The target was the UPF0102 protein CVU44_12270, from unclassified Chloroflexota: MNHNQKIGKWGEQAAAEYLLGRGYEIVERNARTPYGEIDLVARLEGFTVFVEVKARTTRSFGLPEEALTPRKLRHMRAAAGHYAAEHEIDNWQCDAIAVEGTPGTPPRFEHFENVTSGLE

The starting design was a 69-residue minibinder: DREDRRRLRRLYRRVRRIIYRFSYDFYRLIDELGRNGNREDIRLAYRIYFRIRRILQRILRAIRRALRQ

Backbone model:
């Protein structure tokens, strides 16, 4: 496993723990769909949240929200929609979580809720 | 009380609609800037948009907390 893959797995675990600490249940990790992989599938209070995790060890490459382009968000929504249809999930949304830090120290989180709202 | 909770639910729905409309207009702006703008303008637009959006989401979270009591 290369350095980037290790950072990605660390970030995914950190995001899962973040969500668990806030009352979410983690339903599935790395769910495959024809439109791509969903990093985390979680539930909170009767609805499903499809989560994209972005792990970073520095902030030198811009703000995390700059990665949430319409193209990226449409891709996320397509994967989520496919999964939701397969599992007969009616109430869902897409979130993104930016995880910043290094393994072994407390990470910092920025949680972007319902990022595909308003997207055509 | 029951009337206060109904008012909070109405407020919650209203704020959700505001976020939806704001997001809709933002993505149309980004699409237009992508055709005619530069990368600096797009980056600034994203920065401002998500900052405002974060504030609105905090309002939604506060309302949810009040409703769970």
């Amino acid at each position: 496993m290369n350095h980037n893959q290790k950072i990605g797995k660390w970030g995914e675990q950190a995001a899962a723990e973040y969500l668990l600490g806030r009352g979410y249940e983690i339903v599935e990790r790395n769910a495959r769909t024809p439109y791509g992989e969903i990093d985390l599938v979680a539930r909170l209070e009767g609805f499903t949240v499809f989560v994209e995790v972005k792990a970073r060890t520095t902030r030198s490459f811009g703000l995390p929200e700059e990665a949430l382009t319409p193209r990226k968000l449409r891709h996320m929504r397509a994967a989520a929609g496919h999964y939701a249809a397969e599992h007969e999930i009616d109430n869902w949304q897409c979130d993104a979580i930016a995880v910043e830090g290094t393994p072994g120290t407390p990470p910092r989180f920025e949680h972007f809720e319902n990022v595909t709202s308003g997207l055509e | 009380d029951r009337e206060d909770r109904r008012r909070l639910r109405r407020l919650y729905r209203r704020v959700r609609r505001i976020i939806y409309r704001f997001s809709y207009d933002f993505y149309r702006l980004i699409d237009e800037l992508g055709r005619n703008g530069n990368r600096e303008d797009i980056r600034l637009a994203y920065r401002i948009y998500f900052r405002i959006r974060r504030i609105l989401q905090r309002i939604l979270r506060a309302i949810r907390r009040a409703l769970r009591q």

The site comprised the target's Leu63 to Leu73 stretch, a strand from Glu110 to Glu113, and the tail beyond it. The binder's first helix lay against the tail, Pro70 and Leu73. Its second set aromatic rings against target Leu68 and paired arginines with surrounding glutamates. All structures and outcomes here were computed, and no binding was measured. Each mutant was compared with the reference, the best design up to that point.

With leucine in place of Tyr27, the modelled complex seemed far more loosely bound. This first-helix tyrosine had rested against target Leu73, Gly118 and Leu119 and hydrogen-bonded to the Val115 backbone. The mutant could not be placed reliably, perhaps because leucine offers neither a broad ring nor a side-chain hydrogen-bond donor.

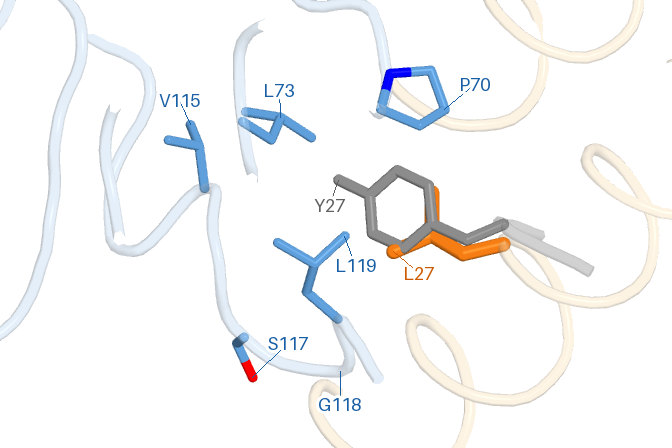
Leucine (orange) in place of Tyr27 (gray), with target residues including Leu73, Val115 and Leu119 in blue. Here and below, any dashes link polar atoms that lie close in one sampled model; the text counts only contacts that most of the models share.

Carrying proline in place of Ser23, the binder was predicted to underperform the reference badly. Serine had only grazed target Ser117 and Gly118, yet no dependable binding position emerged. Proline lacks the backbone hydrogen that a helix relies on, so it probably distorted the first helix.

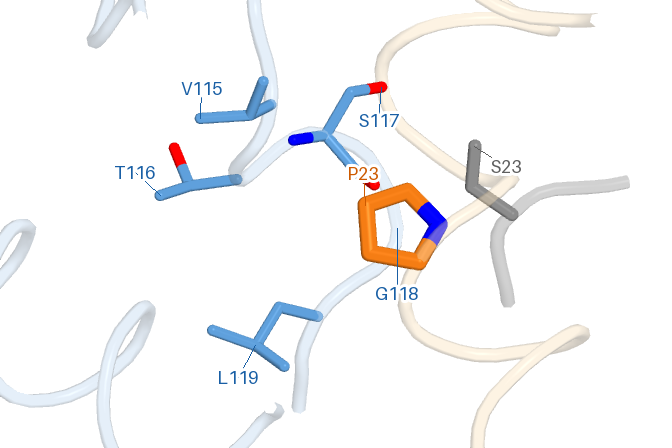
Proline in place of Ser23, overlaid on the reference pose beside target Ser117 and Gly118.

Applied to the reference, isoleucine in place of Phe50 strongly disfavored predicted binding. From the second helix, the ring had contacted target Glu65, Leu68 and Phe112. The mutant's placement was uncertain, but a shorter, branched side chain plausibly could not span that patch, despite being hydrophobic.

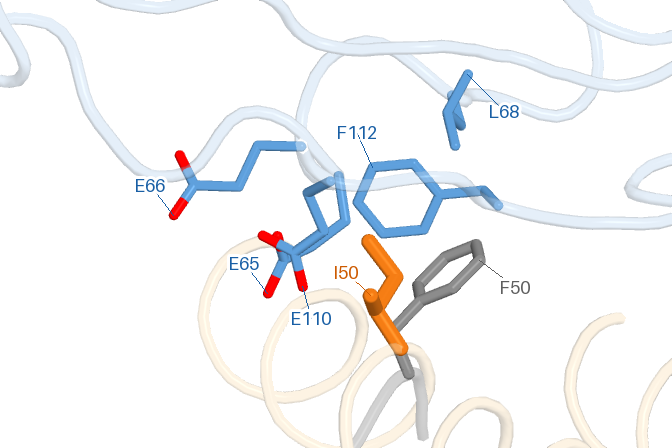
Isoleucine in place of Phe50, overlaid on the reference pose near target Glu65, Leu68 and Phe112.

With tyrosine in place of Phe50, the modelled complex seemed about as tightly bound, and phenylalanine stayed. Tyrosine still met target Leu68 and Phe112, exchanging Glu65 for Leu63. Set beside the isoleucine result, this suggested that the aromatic ring was what mattered.

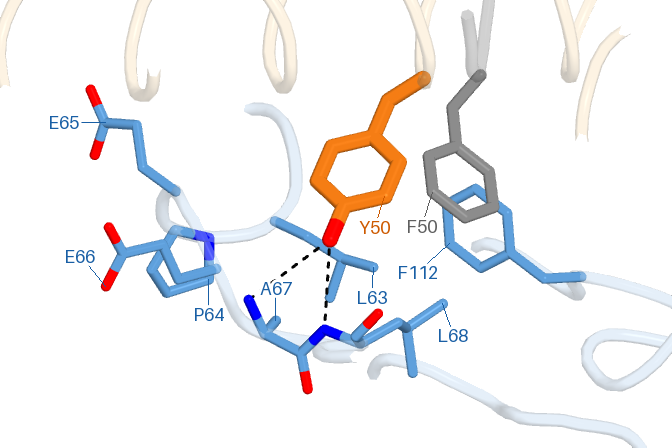
Tyrosine in place of Phe50, with target Leu63, Leu68 and Phe112.

As long as it had tyrosine in place of Arg54, the binder was expected to underperform the reference. A second-helix salt bridge to target Glu110 gave way to packing against Glu110, His111 and Phe112, while binder Tyr24 and Gln57 lost hydrogen bonds. The extra packing apparently did not repay the lost polar interactions.

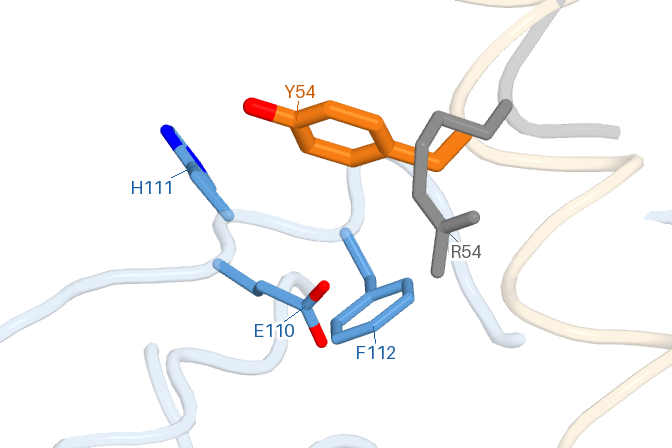
Tyrosine in place of Arg54, beside target Glu110, His111 and Phe112.

Introducing arginine in place of Ile30 heavily disfavored computed binding. This first-helix isoleucine had leaned on target Pro70, and the mutant yielded no trustworthy arrangement. A long, charged side chain was probably a poor partner for proline's nonpolar ring.

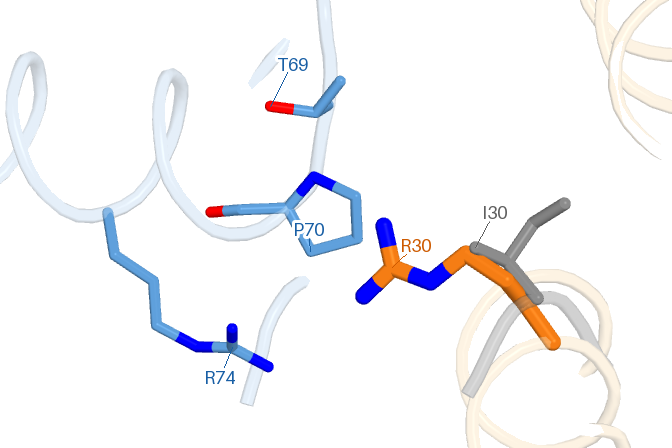
Arginine in place of Ile30, overlaid on the reference pose near target Thr69, Pro70 and Arg74.

With arginine in place of Tyr24, the predicted complex seemed more tightly bound, and this mutant became the reference. Arginine kept the first helix's contacts with target Gly118 and Glu120 but lost the hydrogen bond to Glu120. The contacts did not explain the gain, though general attraction to the acidic end of the tail may have helped.

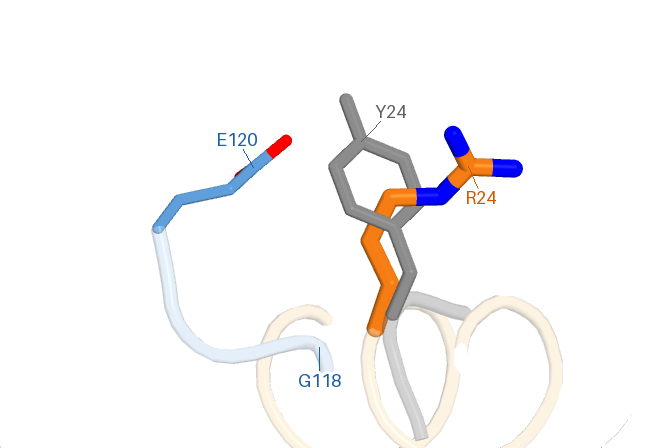
Arginine in place of Tyr24, with target Gly118 and Glu120.

Given glutamine in place of Arg54, the binder was predicted to outbind the reference, and the edit was kept. The salt bridge to target Glu110 became a hydrogen bond, and glutamine also touched Phe112 and bonded to the His111 backbone. Binder Arg61 reached that backbone too, although binder Tyr46 lost its bond to target Leu68. An amide, which both donates and accepts hydrogen bonds, seemed well suited to this strand.

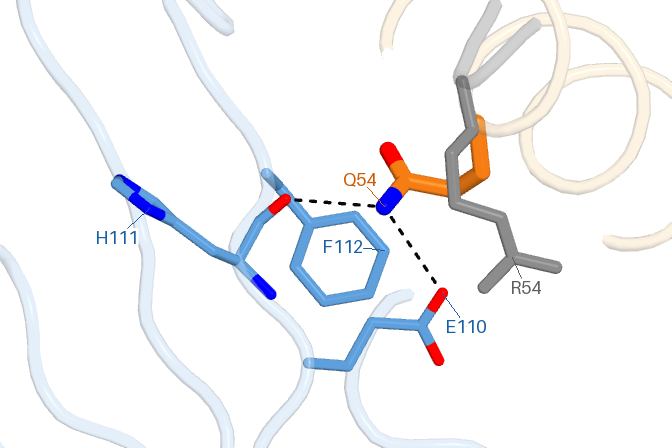
Glutamine in place of Arg54, beside target Glu110, His111 and Phe112.

Applied to this reference, methionine in place of Arg53 sharply disfavored predicted binding. The second-helix arginine had hydrogen-bonded to the backbone of target Glu113 and Asn114, which methionine's side chain cannot imitate, and methionine found no lasting partner. Binder Arg43 and Arg47 also let go of target Glu66 and Leu63, respectively, so the cost may have extended beyond one position.

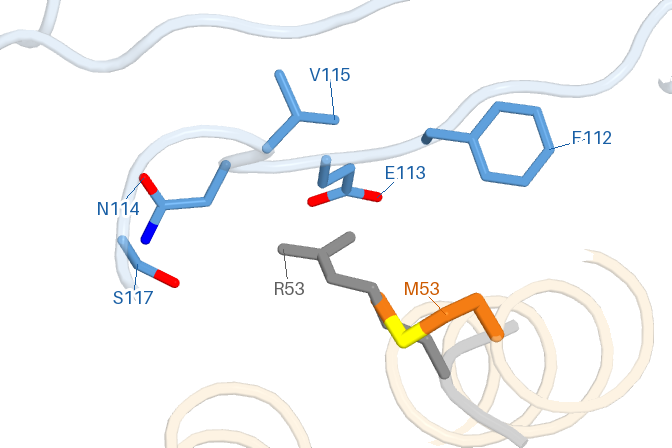
Methionine in place of Arg53, near target Glu113 and Asn114.

With tyrosine in place of Gln54, the modelled complex seemed much more loosely bound. The ring met only target Phe112, giving up the hydrogen bonds to Glu110 and His111. Tyrosine had now lost to both arginine and glutamine, suggesting that polar bonding to the strand counted for more than aromatic bulk.

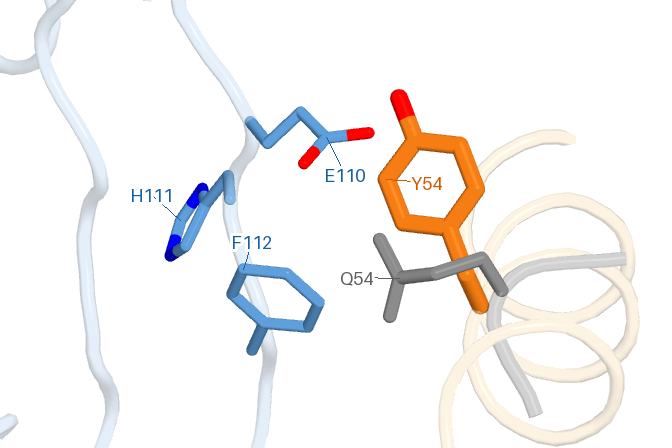
Tyrosine in place of Gln54, beside target Glu110, His111 and Phe112.

Carrying leucine in place of Arg16, the binder was expected to track the reference closely, and the edit was dropped. This first-helix arginine had only brushed target Asn114 and leucine made no consistent contact, so little seemed at stake.

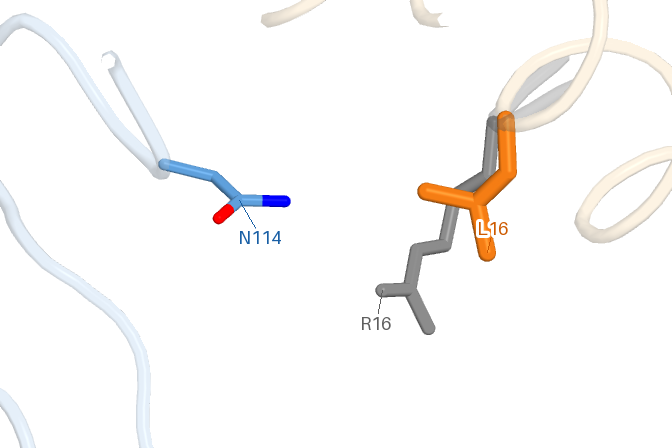
Leucine in place of Arg16, near target Asn114.

Putting tryptophan in place of Tyr27 favored predicted binding and gave a new reference. Tryptophan retained target Pro70, Leu73 and Leu119, added Gly118, and hydrogen-bonded to the backbone of Ser117 instead of Val115. Unlike leucine, it supplied both a broad ring and a donor, which probably suited this nonpolar patch bordered by backbone. Elsewhere, binder Tyr46 regained its bond to target Leu68, and binder Arg43 shifted from target Glu66 to Glu65.

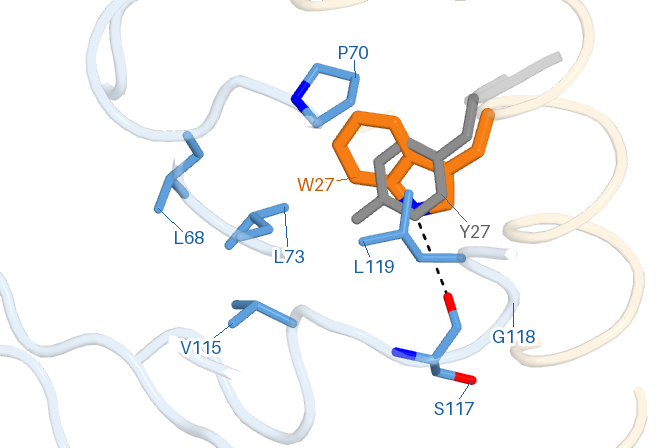
Tryptophan in place of Tyr27, with target Pro70, Leu73, Ser117 and Leu119.

With methionine in place of Arg16, the computed complex seemed about as tightly bound, and arginine remained. Faint contact with target Gln93 and Asn114 became faint contact with Asn114 alone, consistent with a peripheral position whose charge mattered little.

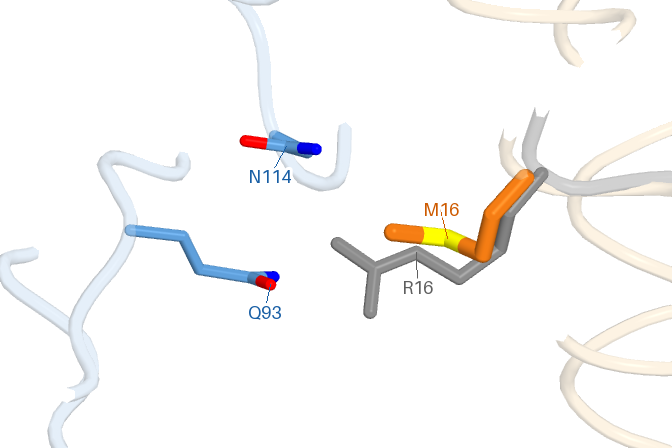
Methionine in place of Arg16, near target Gln93 and Asn114.

As long as it had aspartate in place of Tyr46, the binder was predicted to fall far behind the reference. The second-helix tyrosine had lain against target Glu65 and hydrogen-bonded to the Leu68 backbone. No reliable pose was found for the mutant. Aspartate was probably too short to make that bond, and Glu65 may have repelled it.

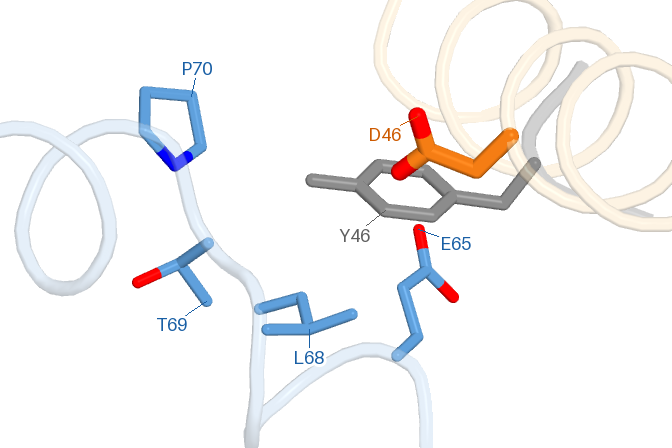
Aspartate in place of Tyr46, with target Glu65 and Leu68.

Applied together, glycine in place of Ser23, histidine in place of Tyr49 and methionine in place of Arg53 favored predicted binding, and all were carried forward. Glycine skimmed target Ser117 and Gly118 as serine had, and neither residue at binder position 49 held a contact. Methionine gave up arginine's backbone bonds but now rested on target Asn114.

Nearby, the backbone of binder Ile19 gained a hydrogen bond to target Ser117. Binder Phe50 traded target Leu68 for Val115, and binder Arg64 left its salt bridge with target Glu113 for contact with Phe47. Glycine may have let the tail come closer, but no single edit could be credited. Since methionine alone had fared badly in an earlier reference, its effect appeared to depend on its surroundings.

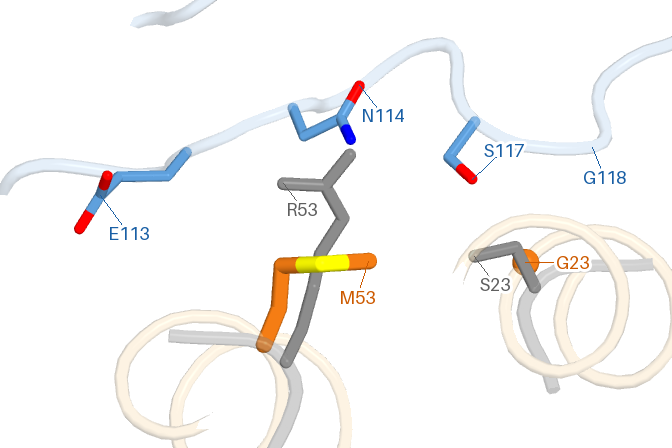
Methionine in place of Arg53 and glycine in place of Ser23, with the old binder overlaid on the new pose near target Glu113, Asn114, Ser117 and Gly118.

With glycine in place of Arg43, the modelled complex seemed about as tightly bound, and the edit was not kept. The second helix lost packing and a salt bridge to target Glu65, leaving only a glancing contact. That pair may have contributed little, as often happens when water competes for the charges.

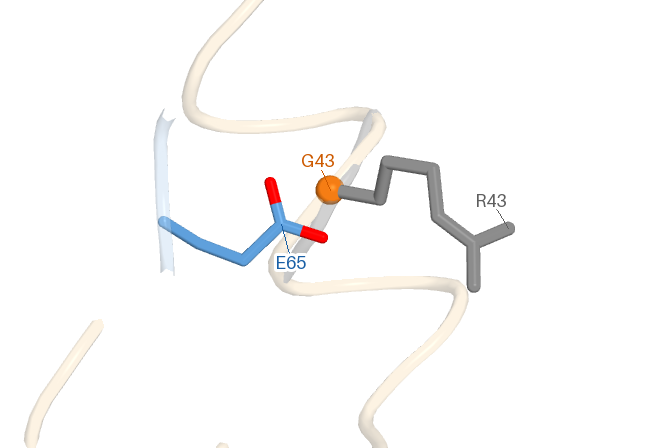
Glycine in place of Arg43, near target Glu65.

The best design overall carried Gly23, Arg24, Trp27, His49, Met53 and Gln54. It had a confidently modelled interface and was predicted to bind far better than the start: DREDRRRLRRLYRRVRRIIYRFGRDFWRLIDELGRNGNREDIRLAYRIHFRIMQILQRILRAIRRALRQ

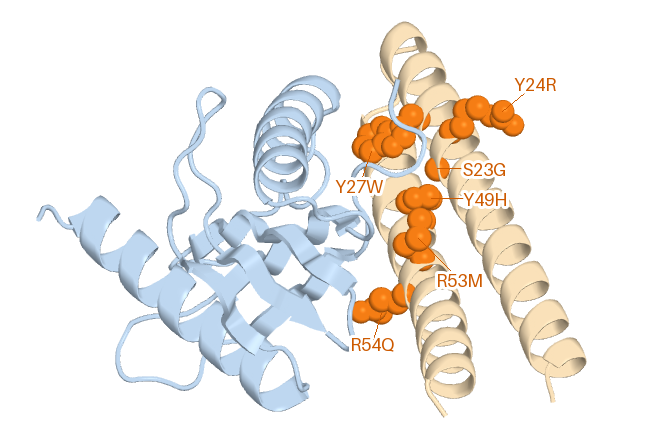
The final complex, with the target pale blue, the binder pale orange and side chains that differ from the start as orange spheres.

Against this target, the predictions favored an aromatic core supported by hydrogen bonds to the target backbone. Binder position 27 did best with a large ring bearing a donor, set against target Pro70, Leu73 and the tail. Position 46 suited a tyrosine reaching the target's Leu68 backbone, and position 50 needed an aromatic ring beside target Phe112. Around these, the predictions preferred glutamine at 54, arginine at 24 and nonpolar isoleucine at 30, while positions 16 and 43 tolerated the replacements tried. Methionine at 53 succeeded only in a design that also had Gly23, Trp27 and His49. The choices to avoid were aliphatic replacements for the rings at 27 and 50, proline within the first helix, arginine at 30, aspartate at 46 and tyrosine at 54.